Reading an acidic, greasy helical surface: lessons from one computed antibody design run

How does an antibody hold a surface that is both strongly charged and oily? The target here is a sulfate transporter/antisigma-factor antagonist STAS protein from Bacillota. Its site is mostly helical. Glu86, Glu87, Glu90, Glu96 and Glu100 make it acidic, while Ile59, Ile63, Leu91, Ile92 and Ile97 offer nonpolar patches, and Arg67 adds a positive charge. A binder has to satisfy the charges without giving up the oily contacts.

Every structure and every outcome below is computed, not measured in an experiment.

Target sequence: MLNIKTERQKGKISFSLSGQFDMGTADILEDAVENEDLTGVQSIAFVLSKLEFIDSTGIGELIKYYRKFAGQGITMELINENPEIEEVLELIGVREIMAEN

The binder is an antibody Fv, numbered sequentially along each chain. Its residues always carry the label VH or VL; residues without a label belong to the target.

Starting binder, VH and VL: VH: DVQLQESGPSLVKPSQTLSLTCSVTGDSISRKLWSWIRKFPGNRLEYMGYVFYTGKTYYNPSLKSRISITRDTSKNQYYLDLNSVTTEDTATYYCANGGLQYWGQGTLVTVSA VL: DIVLTQSPATLSVTPGNSVSLSCRASQSVLLLLHWYQQKSHESPRLLIKAAFTRASGIPSRFSGSGSGTDFTLSINSVETEDFGMYFCQQGASLPLTFGGGTKLEIK

Here is the predicted structure of the unmutated complex.
Amino acid sequence: MLNIKTERQKGKISFSLSGQFDMGTADILEDAVENEDLTGVQSIAFVLSKLEFIDSTGIGELIKYYRKFAGQGITMELINENPEIEEVLELIGVREIMAEN
Amino acid sequence: DVQLQESGPSLVKPSQTLSLTCSVTGDSISRKLWSWIRKFPGNRLEYMGYVFYTGKTYYNPSLKSRISITRDTSKNQYYLDLNSVTTEDTATYYCANGGLQYWGQGTLVTVSA
Amino acid sequence: DIVLTQSPATLSVTPGNSVSLSCRASQSVLLLLHWYQQKSHESPRLLIKAAFTRASGIPSRFSGSGSGTDFTLSINSVETEDFGMYFCQQGASLPLTFGGGTKLEIK
Repeated sequence: MLNIKTERQKGKISFSLSGQFDMGTADILEDAVENEDLTGVQSIAFVLSKLEFIDSTGIGELIKYYRKFAGQGITMELINENPEIEEVLELIGVREIMAEN
Repeated sequence: DVQLQESGPSLVKPSQTLSLTCSVTGDSISRKLWSWIRKFPGNRLEYMGYVFYTGKTYYNPSLKSRISITRDTSKNQYYLDLNSVTTEDTATYYCANGGLQYWGQGTLVTVSA
Repeated sequence: DIVLTQSPATLSVTPGNSVSLSCRASQSVLLLLHWYQQKSHESPRLLIKAAFTRASGIPSRFSGSGSGTDFTLSINSVETEDFGMYFCQQGASLPLTFGGGTKLEIK
């Protein structure tokens, strides 16, 4: 199960993810993002510190959103303090992919 | 930017331990994830494993009983040990970061009697 | 282990022409397919990350496409410095795996 807490202020939106982020739950994030009006939004943060699990499907979704938001001029960042999640991000090189554009 | 450089012997005898050093500059190995890869004659690449900044390691199951990856954060170096080598371990060995974006120059290790 | 099958094994091209290199995965790797170039006596050089994204400093004549199991690296107007080996690599599942390579050579 994936739970998402959305917070919004001053041209920023933060999506805080907890639980499982995988093929079975990717639609939950998609719905949460689509519920937000991005007009005037300058940056979006995905907070991953409370995730228990992420796999290649979850990573693929983050890359897809990075590309979508970059095309709209919206800065995207990943905020994470969980070492188990960071290991997956580093192995795939997600932060390097997001730094290139 | 990150630079990586392999060092160690170019010739190892069968049954011995192959030991290599990766020296890293431009980043700290007390952060992030650091990998070893090898390329066999005939252009086959094999991912060998990694060490993560927490000290956690991953080893390719094909090498699990023979491989060890360690580090020395005070020297900003990490290491590969491959035990009980055979001529089939002859390859060019590379160190690289976690996303495999930055690679060392590679070092050829020949296993021969 | 996810097997990556590259085709063709060798591709001969006259400089100035365009080529496409294929990589097929034994199961879905979603977008997590990367492309590398390796010239003689050099280390691999990352070209394309996550199917589409060029790495820093890579010329725009290189582009990637595909998802799931079928991926293509395209080189428009091949230049003489482009000859060498090309590898795909999947990042979706451990162990990370590489394709067997395509050799790009002058016709």

At the start, VH Tyr50 hydrogen-bonds to Glu87 and packs on Glu87 and Leu91. VH Phe52 packs on Pro83, Glu86, Glu87 and Glu90. On the other chain, VL Leu32 packs on Ser56, Ile59 and Ile92, and VL Lys49 forms a salt bridge with Glu100. This design is the first template. Each mutant is compared with the template of the moment, and replaces it only if it ranks better.

Q: The first mutant carries VH K32G in CDR-H1, VH K56R in CDR-H2 and VL G91A in CDR-L3. What happens when a lysine is removed, another becomes arginine, and a glycine gains a methyl group?

A: Predicted affinity rises, and this mutant becomes the template. VH Lys32 packed on Glu90, and Gly32 hardly reaches it. VH Arg56 keeps both the packing and the salt bridge with Glu87. VL Ala91 now packs on Ile92, where glycine made only slight contact. That small nonpolar gain may help, but the three mutations came together and none can be credited alone.

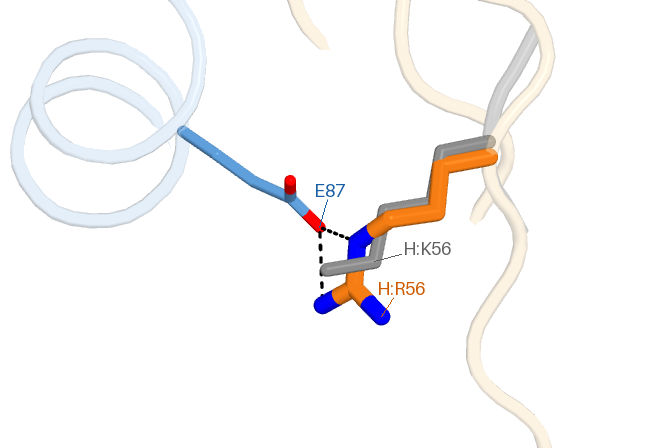
VH K56R beside Glu87 of the target, with the old side chain in gray, the new one in orange and the target in blue. Throughout, dashed lines are the polar contacts of just the one model drawn; some don't hold up in repeat predictions, and the text doesn't count them.

Q: Next come VL L31M in CDR-L1 and VL A92P in CDR-L3. Does a flexible thioether or a rigid proline change the light chain's grip?

A: Predicted affinity stays about level, so the template is kept. VL Leu31 packed on Lys64; Met31 packs on Gly60 instead. VL Pro92 touches Ser56 as lightly as Ala92 did. Elsewhere VH Thr54 gains packing on Pro83, while VH Phe52 loses Glu90, VL Leu30 loses Thr57 and VL Ala50 loses Ile63. One nonpolar side chain replacing another at VL 31 is perhaps too mild a change to matter.

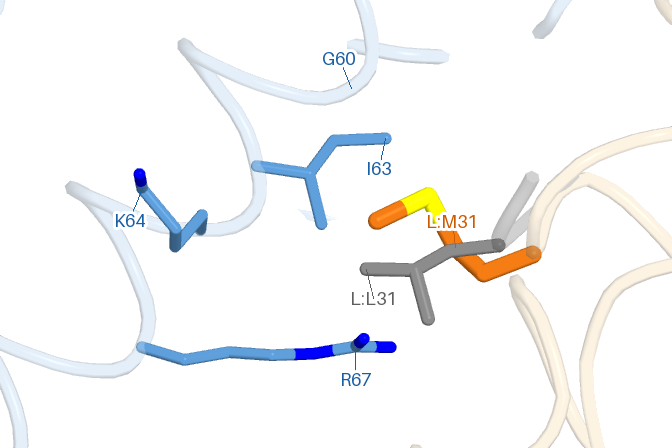
VL L31M, with Gly60, Ile63, Lys64 and Arg67 of the target.

Q: VH G32F/L33F puts two aromatic rings side by side in CDR-H1. Can this loop use them?

A: The pair is expected to hurt badly, and the template stays. In it, VH Leu33 packs on Glu90 and Leu91, while Gly32 makes little contact. With both phenylalanines, the model finds no binding arrangement it can trust, so no new contacts can be read. Two bulky nonpolar rings may sit poorly beside acidic Glu90, though the two mutations are not separated.

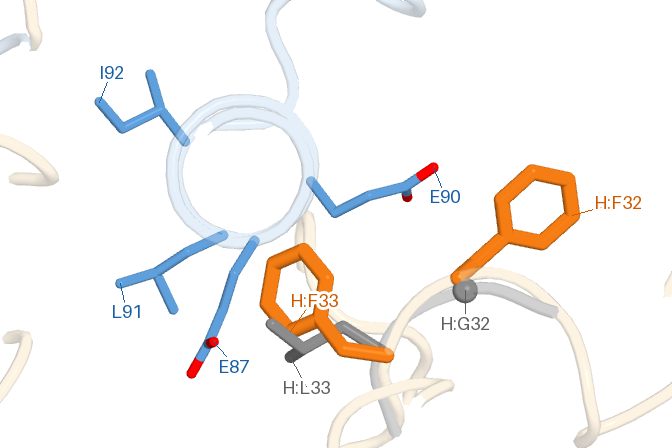
VH L33F and G32F laid onto the earlier design's pose, with Glu87, Glu90, Leu91 and Ile92 of the target.

Q: VH G32H/L33I/G98V changes CDR-H1 twice and adds a branched side chain in CDR-H3. Is a polar ring near the glutamates a better choice?

A: Predicted affinity falls sharply; the template is unchanged. VH His32 does gain a hydrogen bond to Glu87 and packs on it. VH Ile33 moves to Glu84, with a hydrogen bond from its backbone to Glu87, and VH Val98 packs on Glu87. But the whole pose shifts, and VH Tyr50 loses its hydrogen bond to Glu87 and its packing on Glu87 and Leu91. The new contacts probably don't repay that loss.

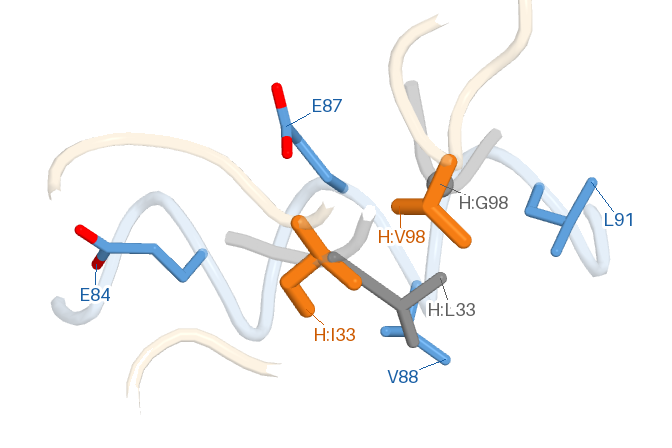
VH L33I and G98V, with the old binder laid onto the new pose and Glu84, Glu87, Val88 and Leu91 of the target.

Q: VH Y50F/G98L removes a hydroxyl from CDR-H2 and places a leucine in CDR-H3. How much can so small a deletion matter beside a larger addition?

A: This mutant is expected to hurt severely, so the template remains. VH Tyr50 hydrogen-bonds to Glu87 and packs on Glu87 and Leu91; Gly98 only brushes Glu90 and Leu91. No reliable pose emerges for the mutant. Phenylalanine cannot replace the hydroxyl's hydrogen bond, which may contribute, but the leucine could be equally at fault.

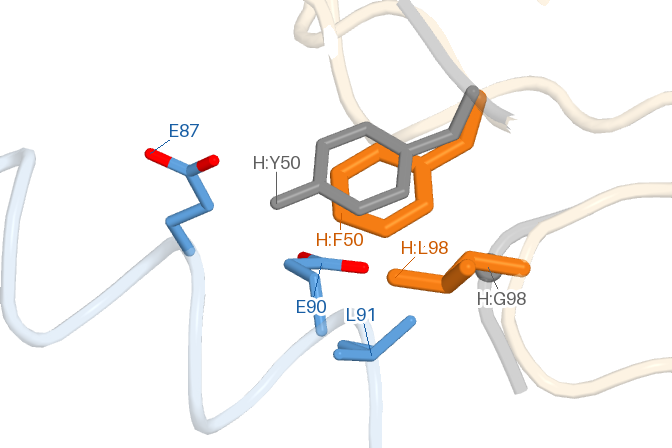
VH G98L and Y50F laid onto the earlier design's pose, with Glu87, Glu90 and Leu91 of the target.

Q: VH G32N/T54W/G99Q brings an amide to CDR-H1, an indole to CDR-H2 and a longer amide to CDR-H3. Do more side chains mean more grip?

A: Predicted affinity drops steeply, and the template holds. VH Gly32 and Thr54 make only faint contact with Glu90 and Pro83, but VH Gly99 shares a backbone-to-backbone hydrogen bond with Glu90. The mutant's placement is too uncertain to interpret. A bulky side chain at VH 99 may disturb that close backbone contact, though the other two mutations remain possible causes.

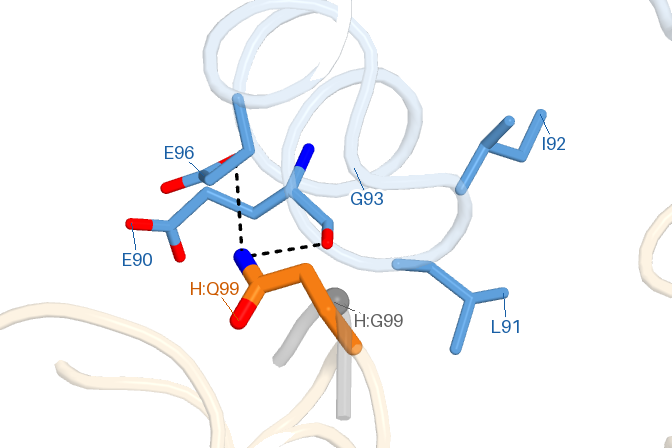
VH G99Q, with Glu90, Leu91, Ile92, Gly93 and Glu96 of the target.

Q: VL L31I/F52E reshapes a nonpolar side chain in CDR-L1 and swaps a ring for an acid in CDR-L2. What does the light chain's edge prefer?

A: Predicted affinity rises, and this mutant is the new template. VL Ile31 packs on Gly60 and Ile63 rather than Lys64. VL Glu52 still packs on Arg67, as Phe52 did, and adds a salt bridge. VL Thr53 also gains packing on Glu100. Opposite charges at VL 52 and Arg67 offer a plausible reason, but the two mutations share the credit.

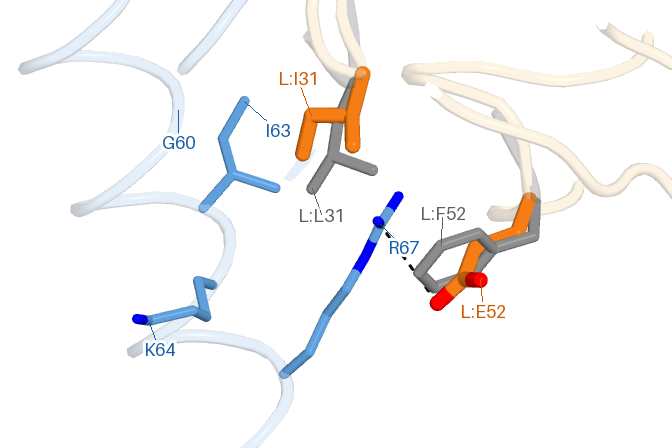
VL L31I and F52E, with Gly60, Ile63, Lys64 and Arg67 of the target.

Q: VH Y50N in CDR-H2 is joined by VL H34I in CDR-L1. Can a small amide stand in for tyrosine while isoleucine replaces histidine?

A: The exchange is expected to hurt greatly; the template stays. VH Asn50 barely meets Glu87 and Leu91, losing the hydrogen bond and the packing. VL His34 had hydrogen-bonded to the backbone of Ile92, and Ile34 has no steady contact. VL Lys49 and Thr53 also lose packing on Glu100, while VH Gly99 gains a backbone-to-backbone hydrogen bond with Leu91. Losing polar contacts on both chains may explain the fall.

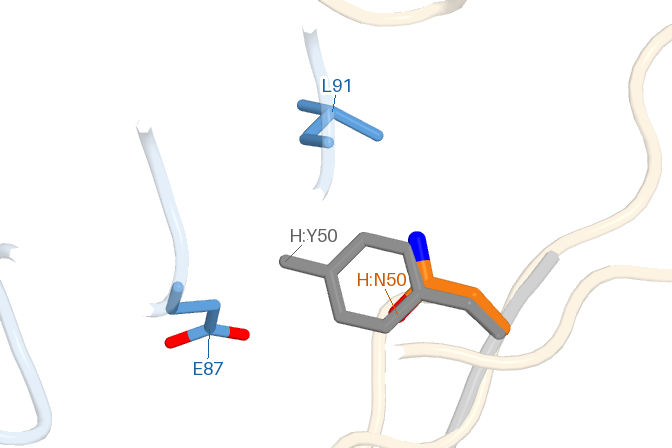
VH Y50N, with Glu87 and Leu91 of the target.

Q: VH Y50M comes with VL A92M in CDR-L3. Might long, flexible nonpolar side chains serve at both places?

A: Predicted affinity falls heavily, leaving the template in place. There, VH Tyr50 bonds to Glu87, and the backbone of VL Ala92 hydrogen-bonds to Ser56. The model gives the mutant no dependable pose. Methionine cannot supply tyrosine's hydroxyl, a likely handicap, but VL Met92 is not ruled out.

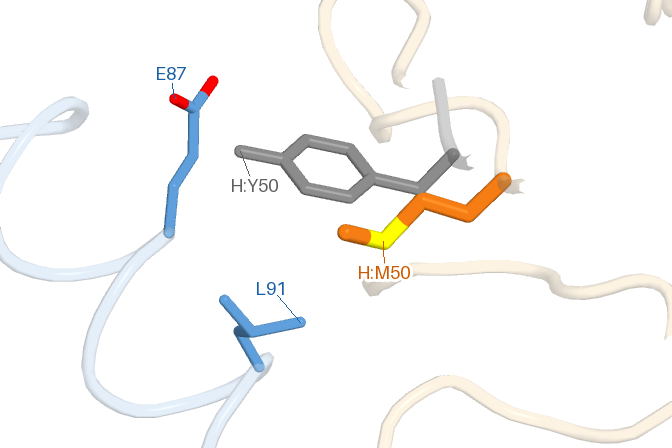
VH Y50M, with Glu87 and Leu91 of the target.

Q: VH S30A in CDR-H1, VH Q101S in CDR-H3 and VL T53S in CDR-L2 all trim side chains. Is anything essential cut away?

A: Predicted affinity is essentially unchanged, so the template is kept. VH residue 30 has no steady contact either way. VH Gln101 packed on Glu96, whereas Ser101 hydrogen-bonds to it. VL Ser53 keeps the hydrogen bond to Arg67 but loses packing on Glu100. VL His34 loses its bond to the backbone of Ile92, and VL Lys49 its packing on Glu100. The kept and gained polar contacts may offset these losses.

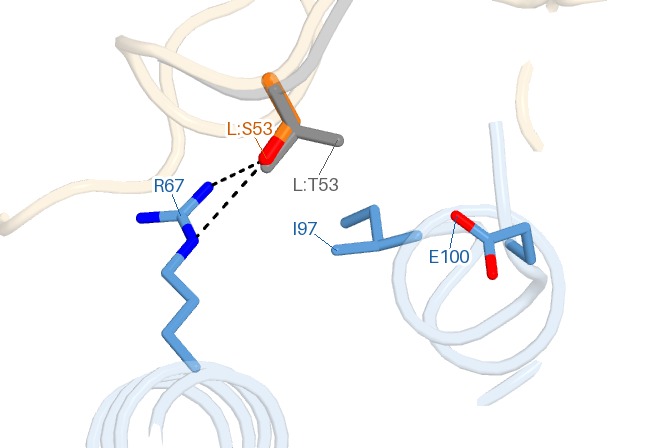
VL T53S, with Arg67, Ile97 and Glu100 of the target.

Q: VH F52W in CDR-H2, VH G99T in CDR-H3 and VL S56N in CDR-L2 each enlarge a side chain. Does the interface have room?

A: The mutant is expected to hurt a great deal, and the template stands. VH Trp52 keeps Glu86, Glu87 and Glu90 but loses Pro83. VH Thr99 packs on Gly93 and Glu96, yet the backbone bond with Glu90 is gone. VL Asn56 loses its backbone hydrogen bond to Glu100. VL Leu32 and Thr53 lose packing on Ile59 and Glu100. Added bulk may be displacing close contacts, but no single mutation can be blamed.

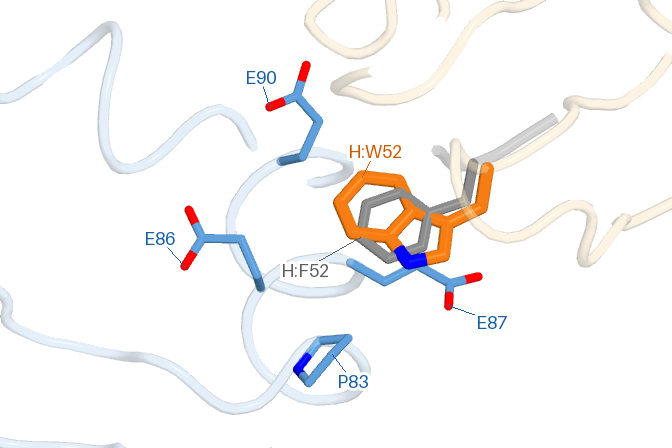
VH F52W, with Pro83, Glu86, Glu87 and Glu90 of the target.

Q: VH I29V/S30A makes two small reductions in CDR-H1. Do they register?

A: Predicted affinity holds about steady; the template does not change. Neither position has a steady target contact before or after, which fits the flat result.

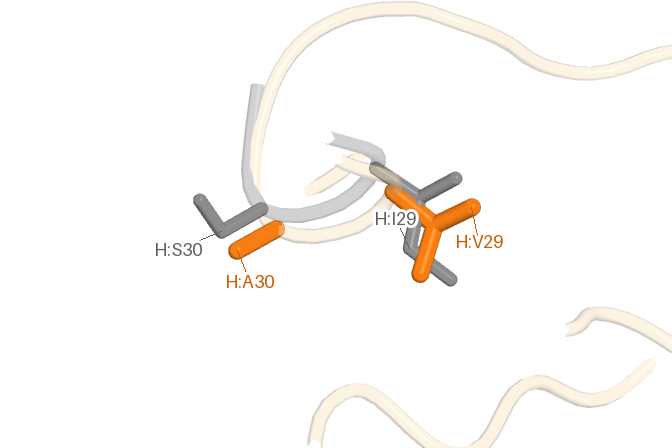
VH I29V and S30A, with no target residue close enough to be drawn.

Q: VH S30A/R31K and VL T53S combine two CDR-H1 mutations with one in CDR-L2. Is one positive charge as good as another here?

A: No clear change is predicted, and the template is retained. VH 30 and 31 have no steady contact in either version. VL Ser53 again keeps Arg67 and loses packing on Glu100. VL Lys49 gains a backbone hydrogen bond to Arg67 but loses packing on Glu100, and VL Ser56 loses its backbone bond there. Swapping like for like away from the contacts probably costs little.

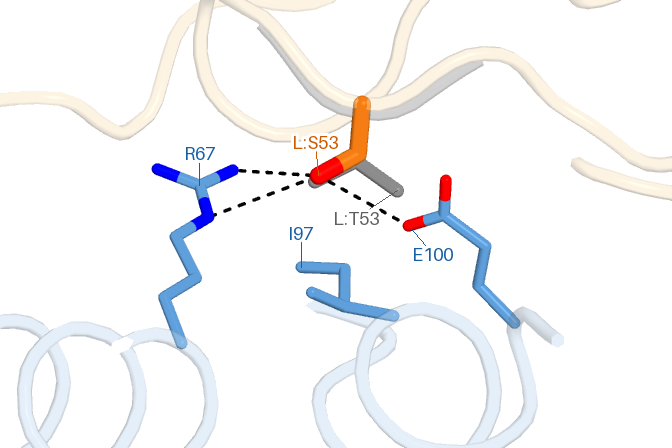
VL T53S, with Arg67, Ile97 and Glu100 of the target.

Q: VL A91I/A92S enlarges one CDR-L3 side chain and adds a hydroxyl to its neighbor. Is there more to gain beside Ile92?

A: Predicted affinity barely moves, so the template remains. VL Ile91 packs on Ile92, as Ala91 did. VL Ser92 loses the backbone hydrogen bond to Ser56. VH Phe52 loses Pro83, and VL Leu32 loses Ile59 and Ile92. The contacts alone would suggest a decline, and they don't explain why none is predicted.

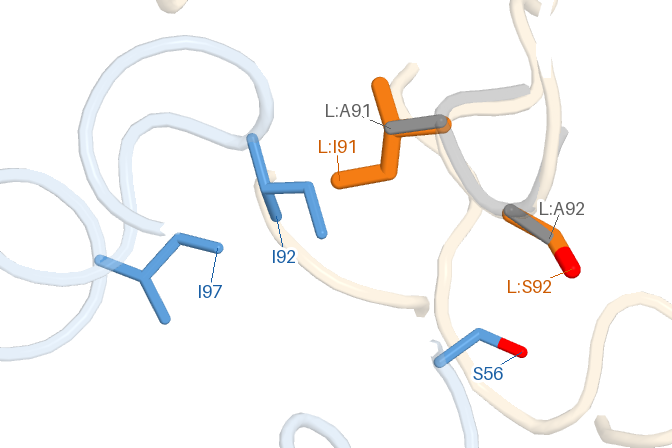
VL A91I and A92S, with Ser56, Ile92 and Ile97 of the target.

Q: VL I31W in CDR-L1 is paired with VL K49R in the framework. Can a larger ring and a different positive group improve the light chain?

A: Predicted affinity falls, and the template survives. VL Trp31 keeps Gly60 but loses Ile63, which VL Ala50 also gives up. VL Arg49 still packs on Glu96 and Ile97, but loses its hydrogen bond to the backbone of Glu96 and its salt bridge with Glu100. Keeping the positive charge is apparently not enough to keep the contacts, though tryptophan may share the blame.

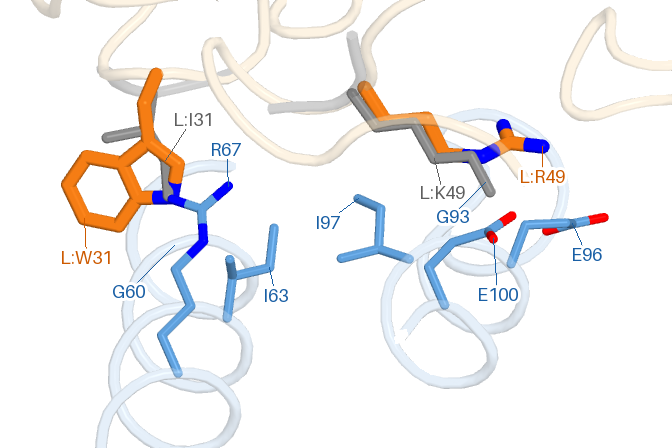
VL K49R and I31W, with Gly60, Ile63, Arg67, Gly93, Glu96, Ile97 and Glu100 of the target.

The best design overall is therefore the mutant that brought in VL L31I/F52E, on top of VH K32G/K56R and VL G91A. It is predicted to be better than the start.

Final binder, VH and VL: VH: DVQLQESGPSLVKPSQTLSLTCSVTGDSISRGLWSWIRKFPGNRLEYMGYVFYTGRTYYNPSLKSRISITRDTSKNQYYLDLNSVTTEDTATYYCANGGLQYWGQGTLVTVSA VL: DIVLTQSPATLSVTPGNSVSLSCRASQSVLILLHWYQQKSHESPRLLIKAAETRASGIPSRFSGSGSGTDFTLSINSVETEDFGMYFCQQAASLPLTFGGGTKLEIK

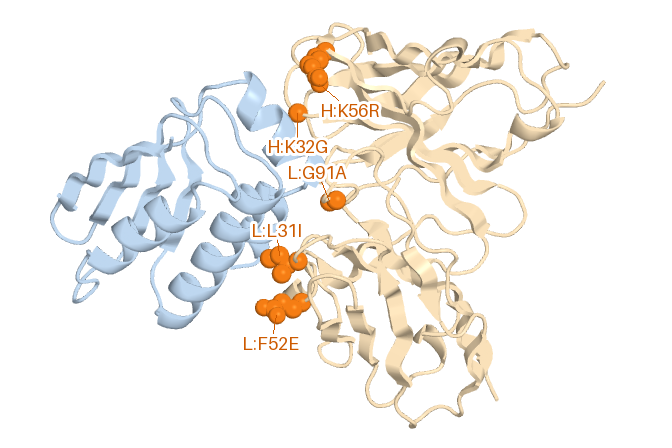
The whole final complex, with the target in pale blue, the binder in pale orange and the side chains that differ from the start as orange spheres.

What does this target want from a binder? On the heavy chain, the predictions favor tyrosine at VH 50, bonded to Glu87 and packed on Leu91. Phenylalanine, asparagine and methionine all fared far worse there, though always with a second mutation. They also favor a positive side chain at VH 56 facing Glu87, phenylalanine at VH 52 and leucine at VH 33. Glycine looks safest at VH 32, 98 and 99: every larger replacement tried came in a mutant that fell sharply, but never alone.

On the light chain, the predictions favor an acid at VL 52 opposite Arg67, lysine at VL 49 near Glu96 and Glu100, and a modest nonpolar side chain at VL 31, with isoleucine in the best design and tryptophan in a worse one. A small nonpolar residue at VL 91 suits Ile92, and going larger brought no gain. VL 53 tolerates serine or threonine, both of which bond to Arg67. Above all, avoid adding bulk where the heavy chain's glycines lie close to the target, and avoid trading away polar contacts with the glutamates for oily surface alone.